# Substitutions in a minibinder against glutathione peroxidase

The target was a glutathione peroxidase from the Terrabacteria group.

Target sequence: MSIYDIEIQLANGTYSTLEPYKDKVLLIVNTATECGFTSQYAGLQKLYEKYQEKGFEILDFPCNQFGNQAPGTADEIHTFCTGRFGITFPQFAKIDVNGEQESPLYHYLKAQKKGLFNSAIKWNFTKFLVDRQGNIVNRFASKDTPESLEKDILELL

Starting minibinder: MTKEEKVQRALSRLDEDTARDVVRELLREQFSADDAEIQVNADDDAGTAMLAITLADGSKAPYMAEKGSTDPSRIVEMLMKLRR

A model of the two together, with the target as the first chain:
Amino acid sequence: MSIYDIEIQLANGTYSTLEPYKDKVLLIVNTATECGFTSQYAGLQKLYEKYQEKGFEILDFPCNQFGNQAPGTADEIHTFCTGRFGITFPQFAKIDVNGEQESPLYHYLKAQKKGLFNSAIKWNFTKFLVDRQGNIVNRFASKDTPESLEKDILELL
Amino acid sequence: MTKEEKVQRALSRLDEDTARDVVRELLREQFSADDAEIQVNADDDAGTAMLAITLADGSKAPYMAEKGSTDPSRIVEMLMKLRR
């Protein structure tokens, strides 16, 4: 099974897969709108503007599990992110990343054994870097700023 | 040692259970917040501990501690936001 076969829910409630993102370098991030790290949206948008046309994509999965810091509907979250940070990368439906109802995508991400810890997501703005072949190559903690990931992204482009 | 200092010490050592227990006692003393949701998530690899408090009225106070940090002043600041 590849990451591209995994079912995900779009912000409008319909279901799709990651198939449209084949052959791109992906940064998959669980996000929040009321977190101390929410300013990272600005850094994420800068990376996206710089590299999107070179095959880089940011996939934003809002998650309310850490401090209840992503309240509201998908539309309210999108409006906040667009208005506050000018976000233009894809935002998806709100998900759980840990527990019995965790997203199949996050179950898959956490199960990968290529030097990554197979452990629970620890906080908002945890990042997974995926190469163009769909391999999860890095996991970054909440404190790792988008700017600090730029070298790793460039190595995969 | 104040409760705030005890929380900071537990967080600096990445001790989730102690931090959660002391935070709950602190909230009971200051806010009558028996039904507050308290999350403490330690990340040994990153050397950080995240603390978040959610009150029944929806008030939220997130906090990050780095391993070895001993200054509770930001915890005090976080708690004062909850009084609002």

All structures and binding effects below were predicted by computer, and none was confirmed by experiment.

## D43L

For the D43L variant, the interface with the target was predicted to be weaker. In the starting binder, the first parent, D43 sat on strand 1 against target K122. With leucine there, the binder could not be placed on the target with confidence. An acidic side chain may simply be a better neighbour for lysine than a hydrophobic one.

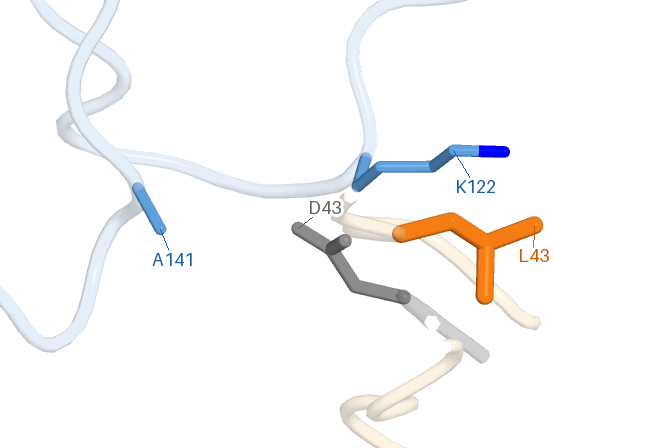
D43L overlaid on the parent's pose near target K122 and A141, with the old side chain gray, the new one orange and target residues blue. Each close-up shows one of several predicted models, with close polar atoms joined by dashes; only those that persist from model to model count as bonds in the text.

## D45R/M50L

Predicted binding after D45R/M50L was reduced, and the binding geometry became uncertain. The binder's loop residue D45 had no stable partner, whereas M50 on strand 2 lay against target F37 and W123. Branched leucine may have fitted those rings less well than flexible methionine, or the loop's charge reversal may have hurt. The starting design remained the parent.

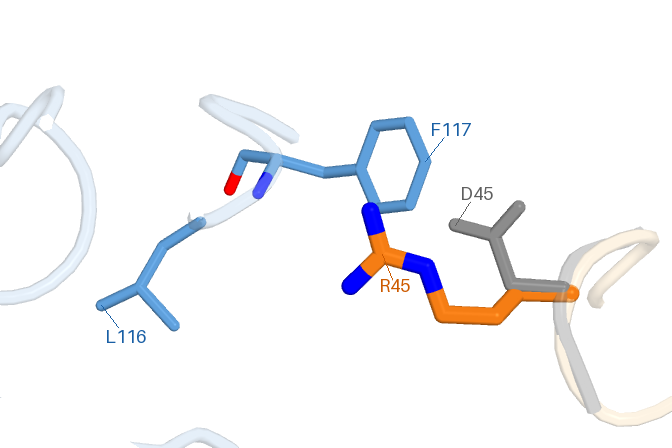
D45R overlaid on the parent's pose, with target L116 and F117.

## D44E/L55F

The D44E/L55F candidate was predicted to bind more tightly than the parent. In the binder's loop, D44 had made no lasting contact, but glutamate, one carbon longer, reached target F117. Position 55 on strand 2 had no consistent partner as either leucine or phenylalanine, and binder P62 eased away from target Q69.

The added reach is the more visible explanation, although neither substitution was tested alone. Both were carried forward into the new parent.

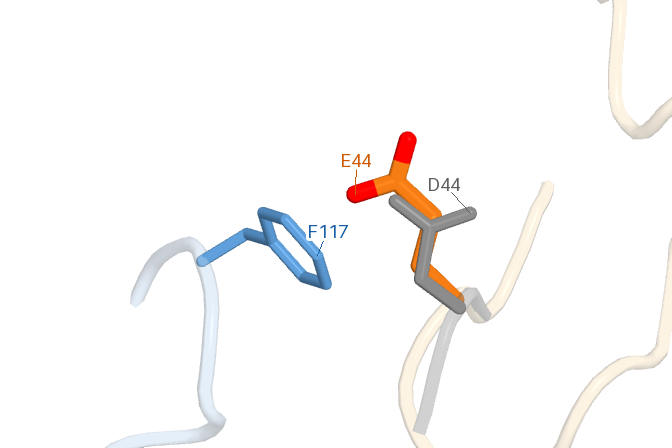
D44E beside target F117.

## E44I

For the E44I variant, the modelled interface was far weaker. The loop glutamate had rested on target F117, and isoleucine left the binder without a reliable placement. A hydrophobic residue might seem a natural partner for phenylalanine, but this position may need glutamate's length, flexibility or charge. E44 stayed.

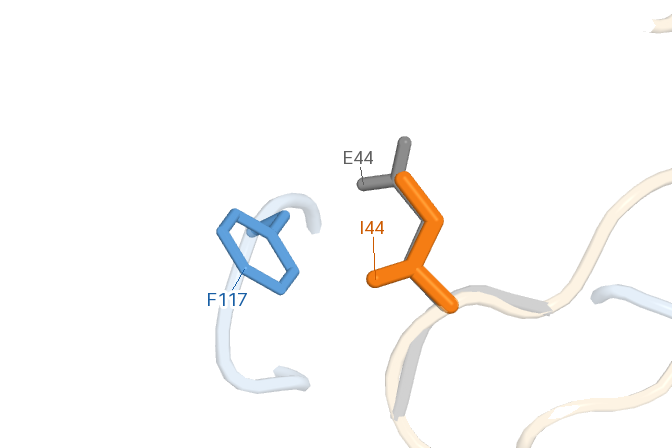
E44I beside target F117.

## P62D

Computed binding improved after P62D. Proline on the binder's strand 3 had only grazed target Q69. Aspartate hydrogen bonded both to Q69 and to the backbone of target G36, and elsewhere binder E66 gained a salt bridge with target K143. The short carboxylate probably satisfied polar groups to which proline's ring had nothing to offer. This candidate became the parent.

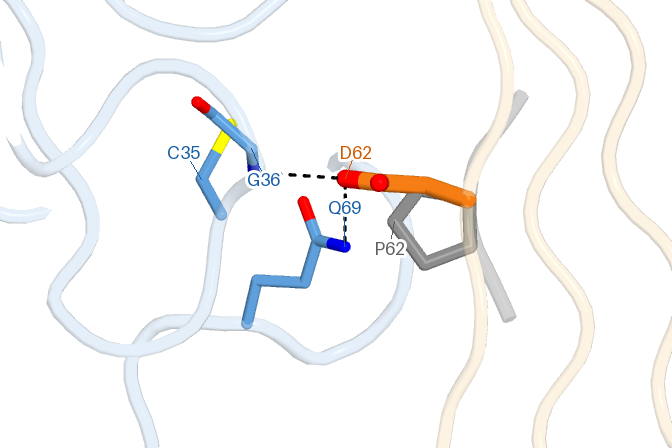
P62D with target C35, G36 and Q69.

## E37Y/K60A

The E37Y/K60A candidate was expected to bind far less tightly than the parent. On binder strand 1, E37 had hydrogen bonded to target N68, whereas tyrosine merely lay against G67 and N68. On strand 3, K60 had formed a salt bridge with target E34 while resting on N68 and bonding to its backbone. Alanine did none of this.

The links from binder T54 to target N68 and from binder E66 to target K143 also went. Dismantling the polar network around N68 likely explains the drop, and the pair was discarded.

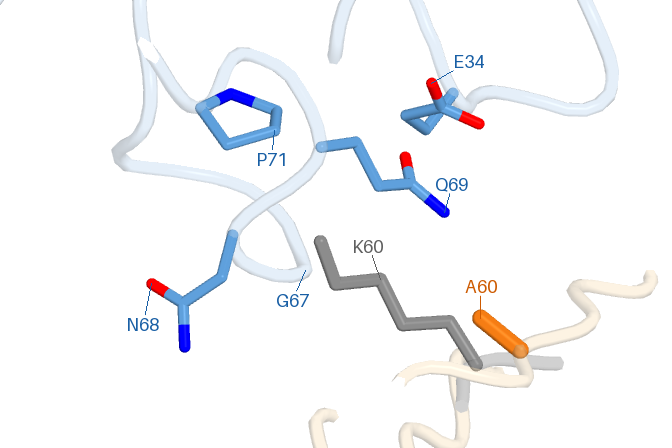
K60A with target E34, G67, N68, Q69 and P71.

## D62Q

For the D62Q variant, the interface was predicted to be much weaker. Aspartate had tied strand 3 to target G36 and Q69, but glutamine gave no dependable bound arrangement. Glutamine can form hydrogen bonds too, so its extra length or missing charge may have been the problem. The parent kept D62.

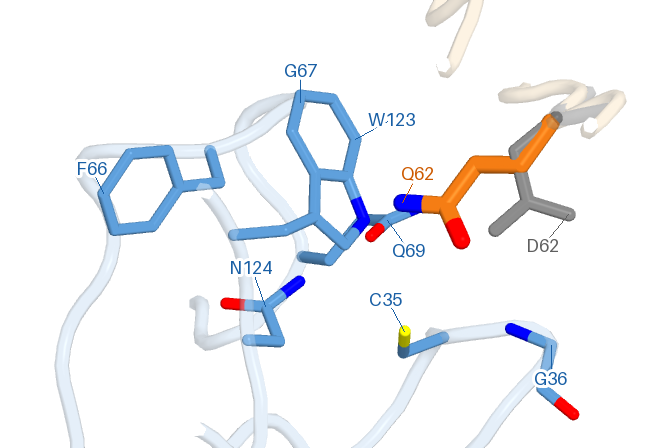
D62Q overlaid on the parent's pose, with target residues including G36, Q69 and W123.

## A42I

Modelled binding fell after A42I. At this strand 1 position, alanine and isoleucine alike only brushed target K122, so the added bulk bought no new packing. The salt bridge between binder E66 and target K143 disappeared, but the local contacts did not explain the result. Alanine was retained.

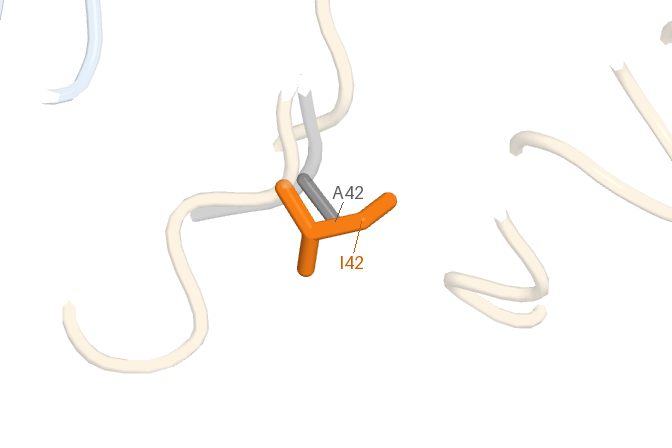
A42I, with no target residue close enough to draw.

## N41T

The N41T candidate was predicted to bind less tightly than the parent. N41 on binder strand 1 had hydrogen bonded to the backbone of target K122 and leaned on W123. Threonine touched both residues without making that bond, and binder K60 lost its bond to the backbone of target N68. The short, branched side chain seemingly offered too little in exchange, and it was not kept.

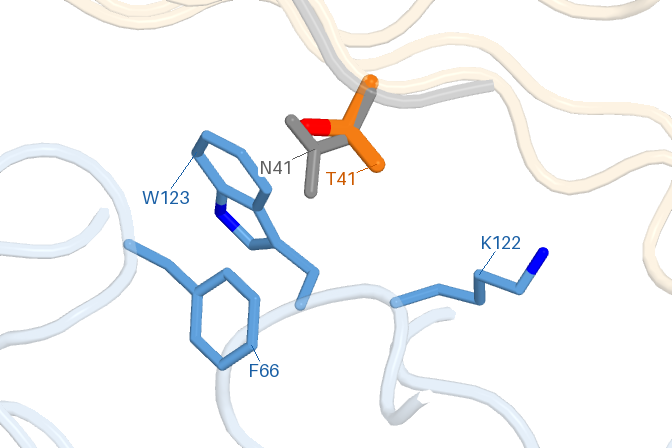
N41T with target F66, K122 and W123.

## D45S/A52L

For the D45S/A52L variant, the computed interface was far weaker, with no trustworthy docking position. In the parent, loop residue D45 by now lay against target G115 and L116 and bonded to the L116 backbone, while A52 on strand 2 met target W123. Leucine may have crowded the tryptophan, serine may have loosened the loop, or both. Neither was carried forward.

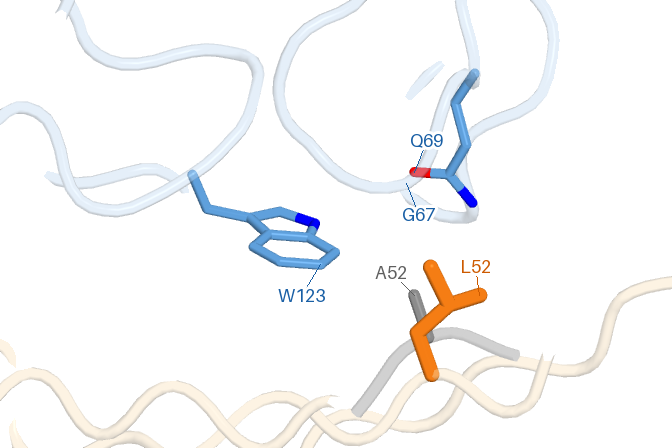
A52L with target G67, Q69 and W123.

## N41I/D62N

Predicted binding dropped sharply after N41I/D62N. Isoleucine on strand 1 nestled against target F66, K122 and W123 but gave up the bond to the K122 backbone. Asparagine on strand 3 only skimmed target C35, G36 and Q69, losing aspartate's hydrogen bonds. Binder T54 also lost a bond to the backbone of target G67.

Asparagine is close to aspartate in size, which hints that charge matters at position 62, though N41I may share the blame. The parent was unchanged.

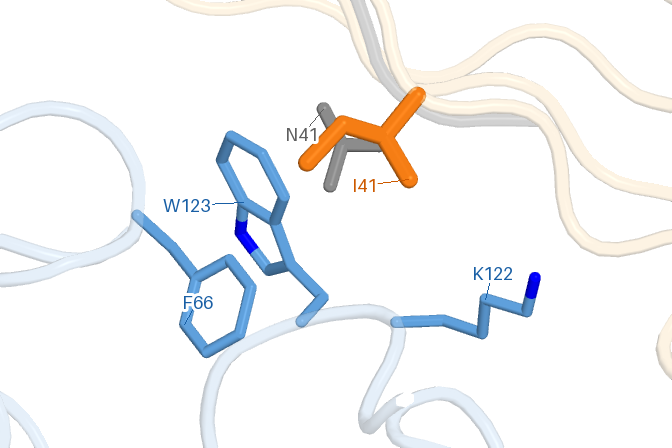
N41I with target F66, K122 and W123.

## E37Q/A46D

The E37Q/A46D candidate was modelled as binding far less tightly than the parent. Glutamine on strand 1 preserved the hydrogen bond to target N68. In the binder's loop, A46 had bonded through its backbone to target K143, whereas aspartate only rested against that lysine and formed no salt bridge.

Binder T54 and E66 also lost their respective links to target N68 and K143. A disturbed loop is plausible, but so is a cost from neutralising E37. Both substitutions were dropped.

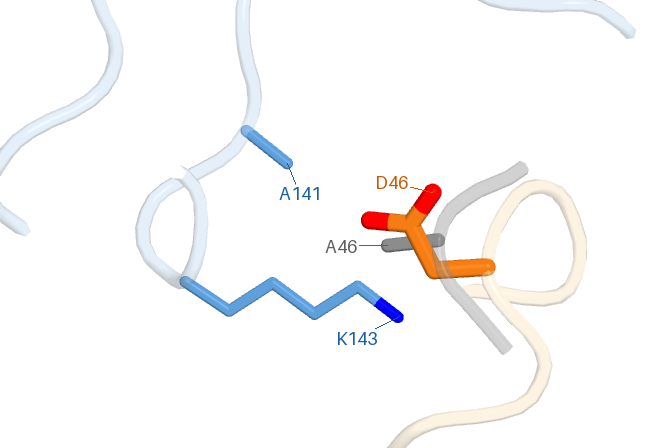
A46D with target A141 and K143.

## M50Y

For the M50Y variant, the interface was predicted to be stronger. Tyrosine on strand 2 kept methionine's contacts with target F37 and W123 and extended to S142. A broad, rigid ring probably complements this aromatic patch better than a thin, flexible chain.

The gain came even though binder T54 lost its bond to the target G67 backbone and binder E66 lost its salt bridge to target K143, suggesting that neither was essential. This candidate became the parent.

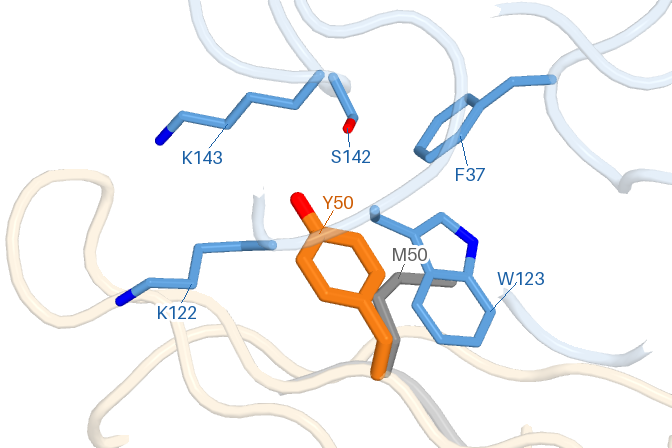
M50Y with target residues including F37, W123 and S142.

## Q39V

Computed binding was reduced after Q39V. Glutamine had reached from strand 1 to hydrogen bond with the target backbone at Q65 and G67, while touching F66 and W123. Valine kept only the W123 contact, and binder T54 switched its bond from target N68 to the G67 backbone. Valine suits strands in general, but it evidently lacked the reach and polar tip used here. Q39 stayed.

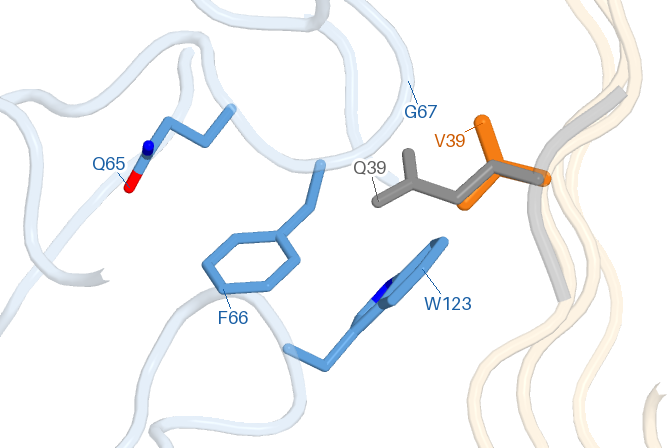
Q39V with target Q65, F66, G67 and W123.

## Y50F/K60T

The Y50F/K60T candidate was expected to bind less tightly than the parent. Phenylalanine on strand 2 met target F37, W123 and S142, just as tyrosine had. Threonine on strand 3 lost lysine's salt bridge to target E34 and its bond to the N68 backbone, leaving only glancing contacts.

Binder E66 regained its salt bridge with target K143, but this did not rescue the pair, which was set aside. Losing lysine looks the likelier cause, although a role for tyrosine's hydroxyl cannot be excluded.

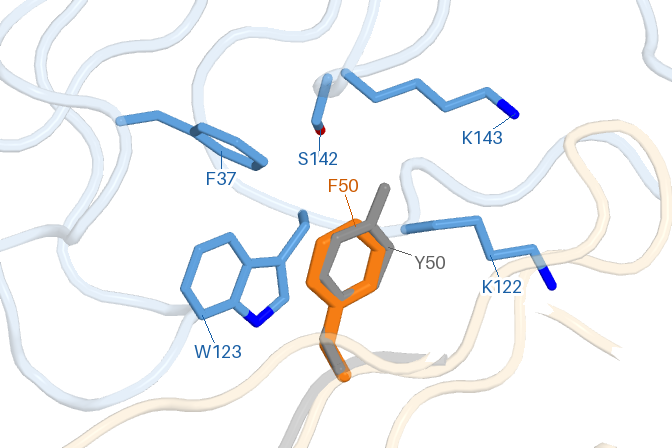
Y50F with target residues including F37, W123 and S142.

## E44V/T48D

For the E44V/T48D variant, the modelled interface was much weaker. Valine in the loop lost glutamate's contact with target F117. On strand 2, aspartate kept threonine's contact with target K143 and added a salt bridge, while binder Q39 and N41 both came away from target W123.

The result echoed E44I and suggests that branched hydrophobic residues suit position 44 poorly, but the effect of T48D alone remained unknown. Neither was adopted.

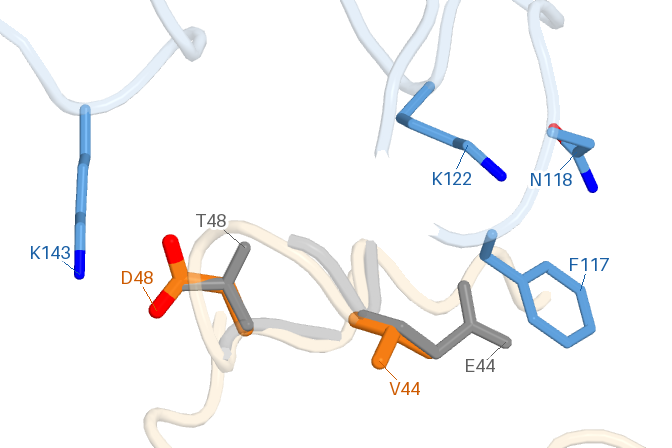
T48D and E44V with target F117, N118, K122 and K143.

## N41F

Predicted binding was essentially unchanged after N41F. Phenylalanine on strand 1 gave up the bond to the target K122 backbone and lay against F66 and W123. Binder D62 gained contact with W123, while binder Q39 lost its packing on F66 and W123, and binder Y50 no longer met target S142. Aromatic packing may have repaid the missing bond in a way that threonine could not. With no net gain, N41 stayed.

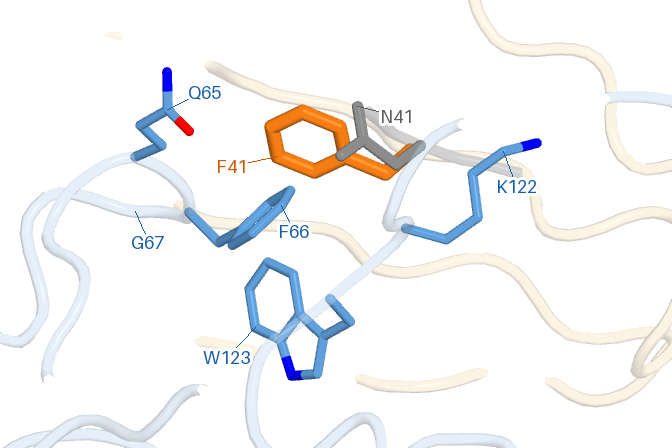
N41F with target residues including F66, K122 and W123.

## T54S

The T54S candidate was predicted to bind about as tightly as the parent. Threonine on strand 2 had hydrogen bonded to target N68, and serine bonded to the G67 backbone instead. Binder Q39 and N41 lost their packing against target W123 at no evident overall cost. A small hydroxyl side chain seemed able to use either partner, and the parent kept T54.

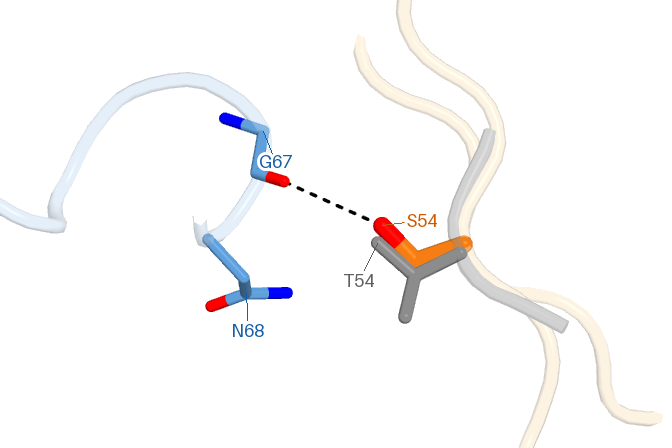
T54S with target G67 and N68.

## The final design: D44E/M50Y/L55F/P62D

The best design was the parent established by M50Y. It was predicted to bind far better than the starting minibinder, and its interface was modelled with confidence.

Final sequence: MTKEEKVQRALSRLDEDTARDVVRELLREQFSADDAEIQVNADEDAGTAYLAITFADGSKADYMAEKGSTDPSRIVEMLMKLRR

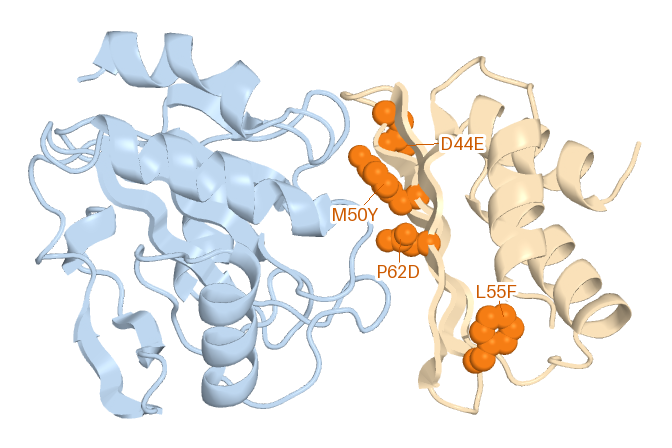
The final complex, with the target pale blue, the binder pale orange and side chains that differ from the start shown as orange spheres.

## What this target wants from a binder

The predictions favored an aromatic ring at binder position 50, where tyrosine covered target F37, W123 and S142, alongside a small alanine at 52. Position 41 accepted either asparagine, for a backbone hydrogen bond, or phenylalanine, for aromatic packing.

Against the target's loops, they favored polar side chains of particular lengths. Binder D62 engaged target G36 and Q69, binder Q39 reached the backbone of Q65 and G67, and binder K60 paired with target E34. Binder E37 and a small hydroxyl residue at 54 completed the network around target G67 and N68. In and beside the binder's loop, the favored design kept D43 against target K122, E44 against F117 and A46 bonded to K143.

The predictions argued against replacing the polar residues at 39, 43 or 44 with branched hydrophobic ones, and against threonine at 41. Candidates that swapped D62 for a neutral amide, shortened K60 or enlarged A52 also lost predicted binding, although most of those carried a second substitution. A new salt bridge to target K143 was never enough to make up for contacts lost at binder positions 44 or 60.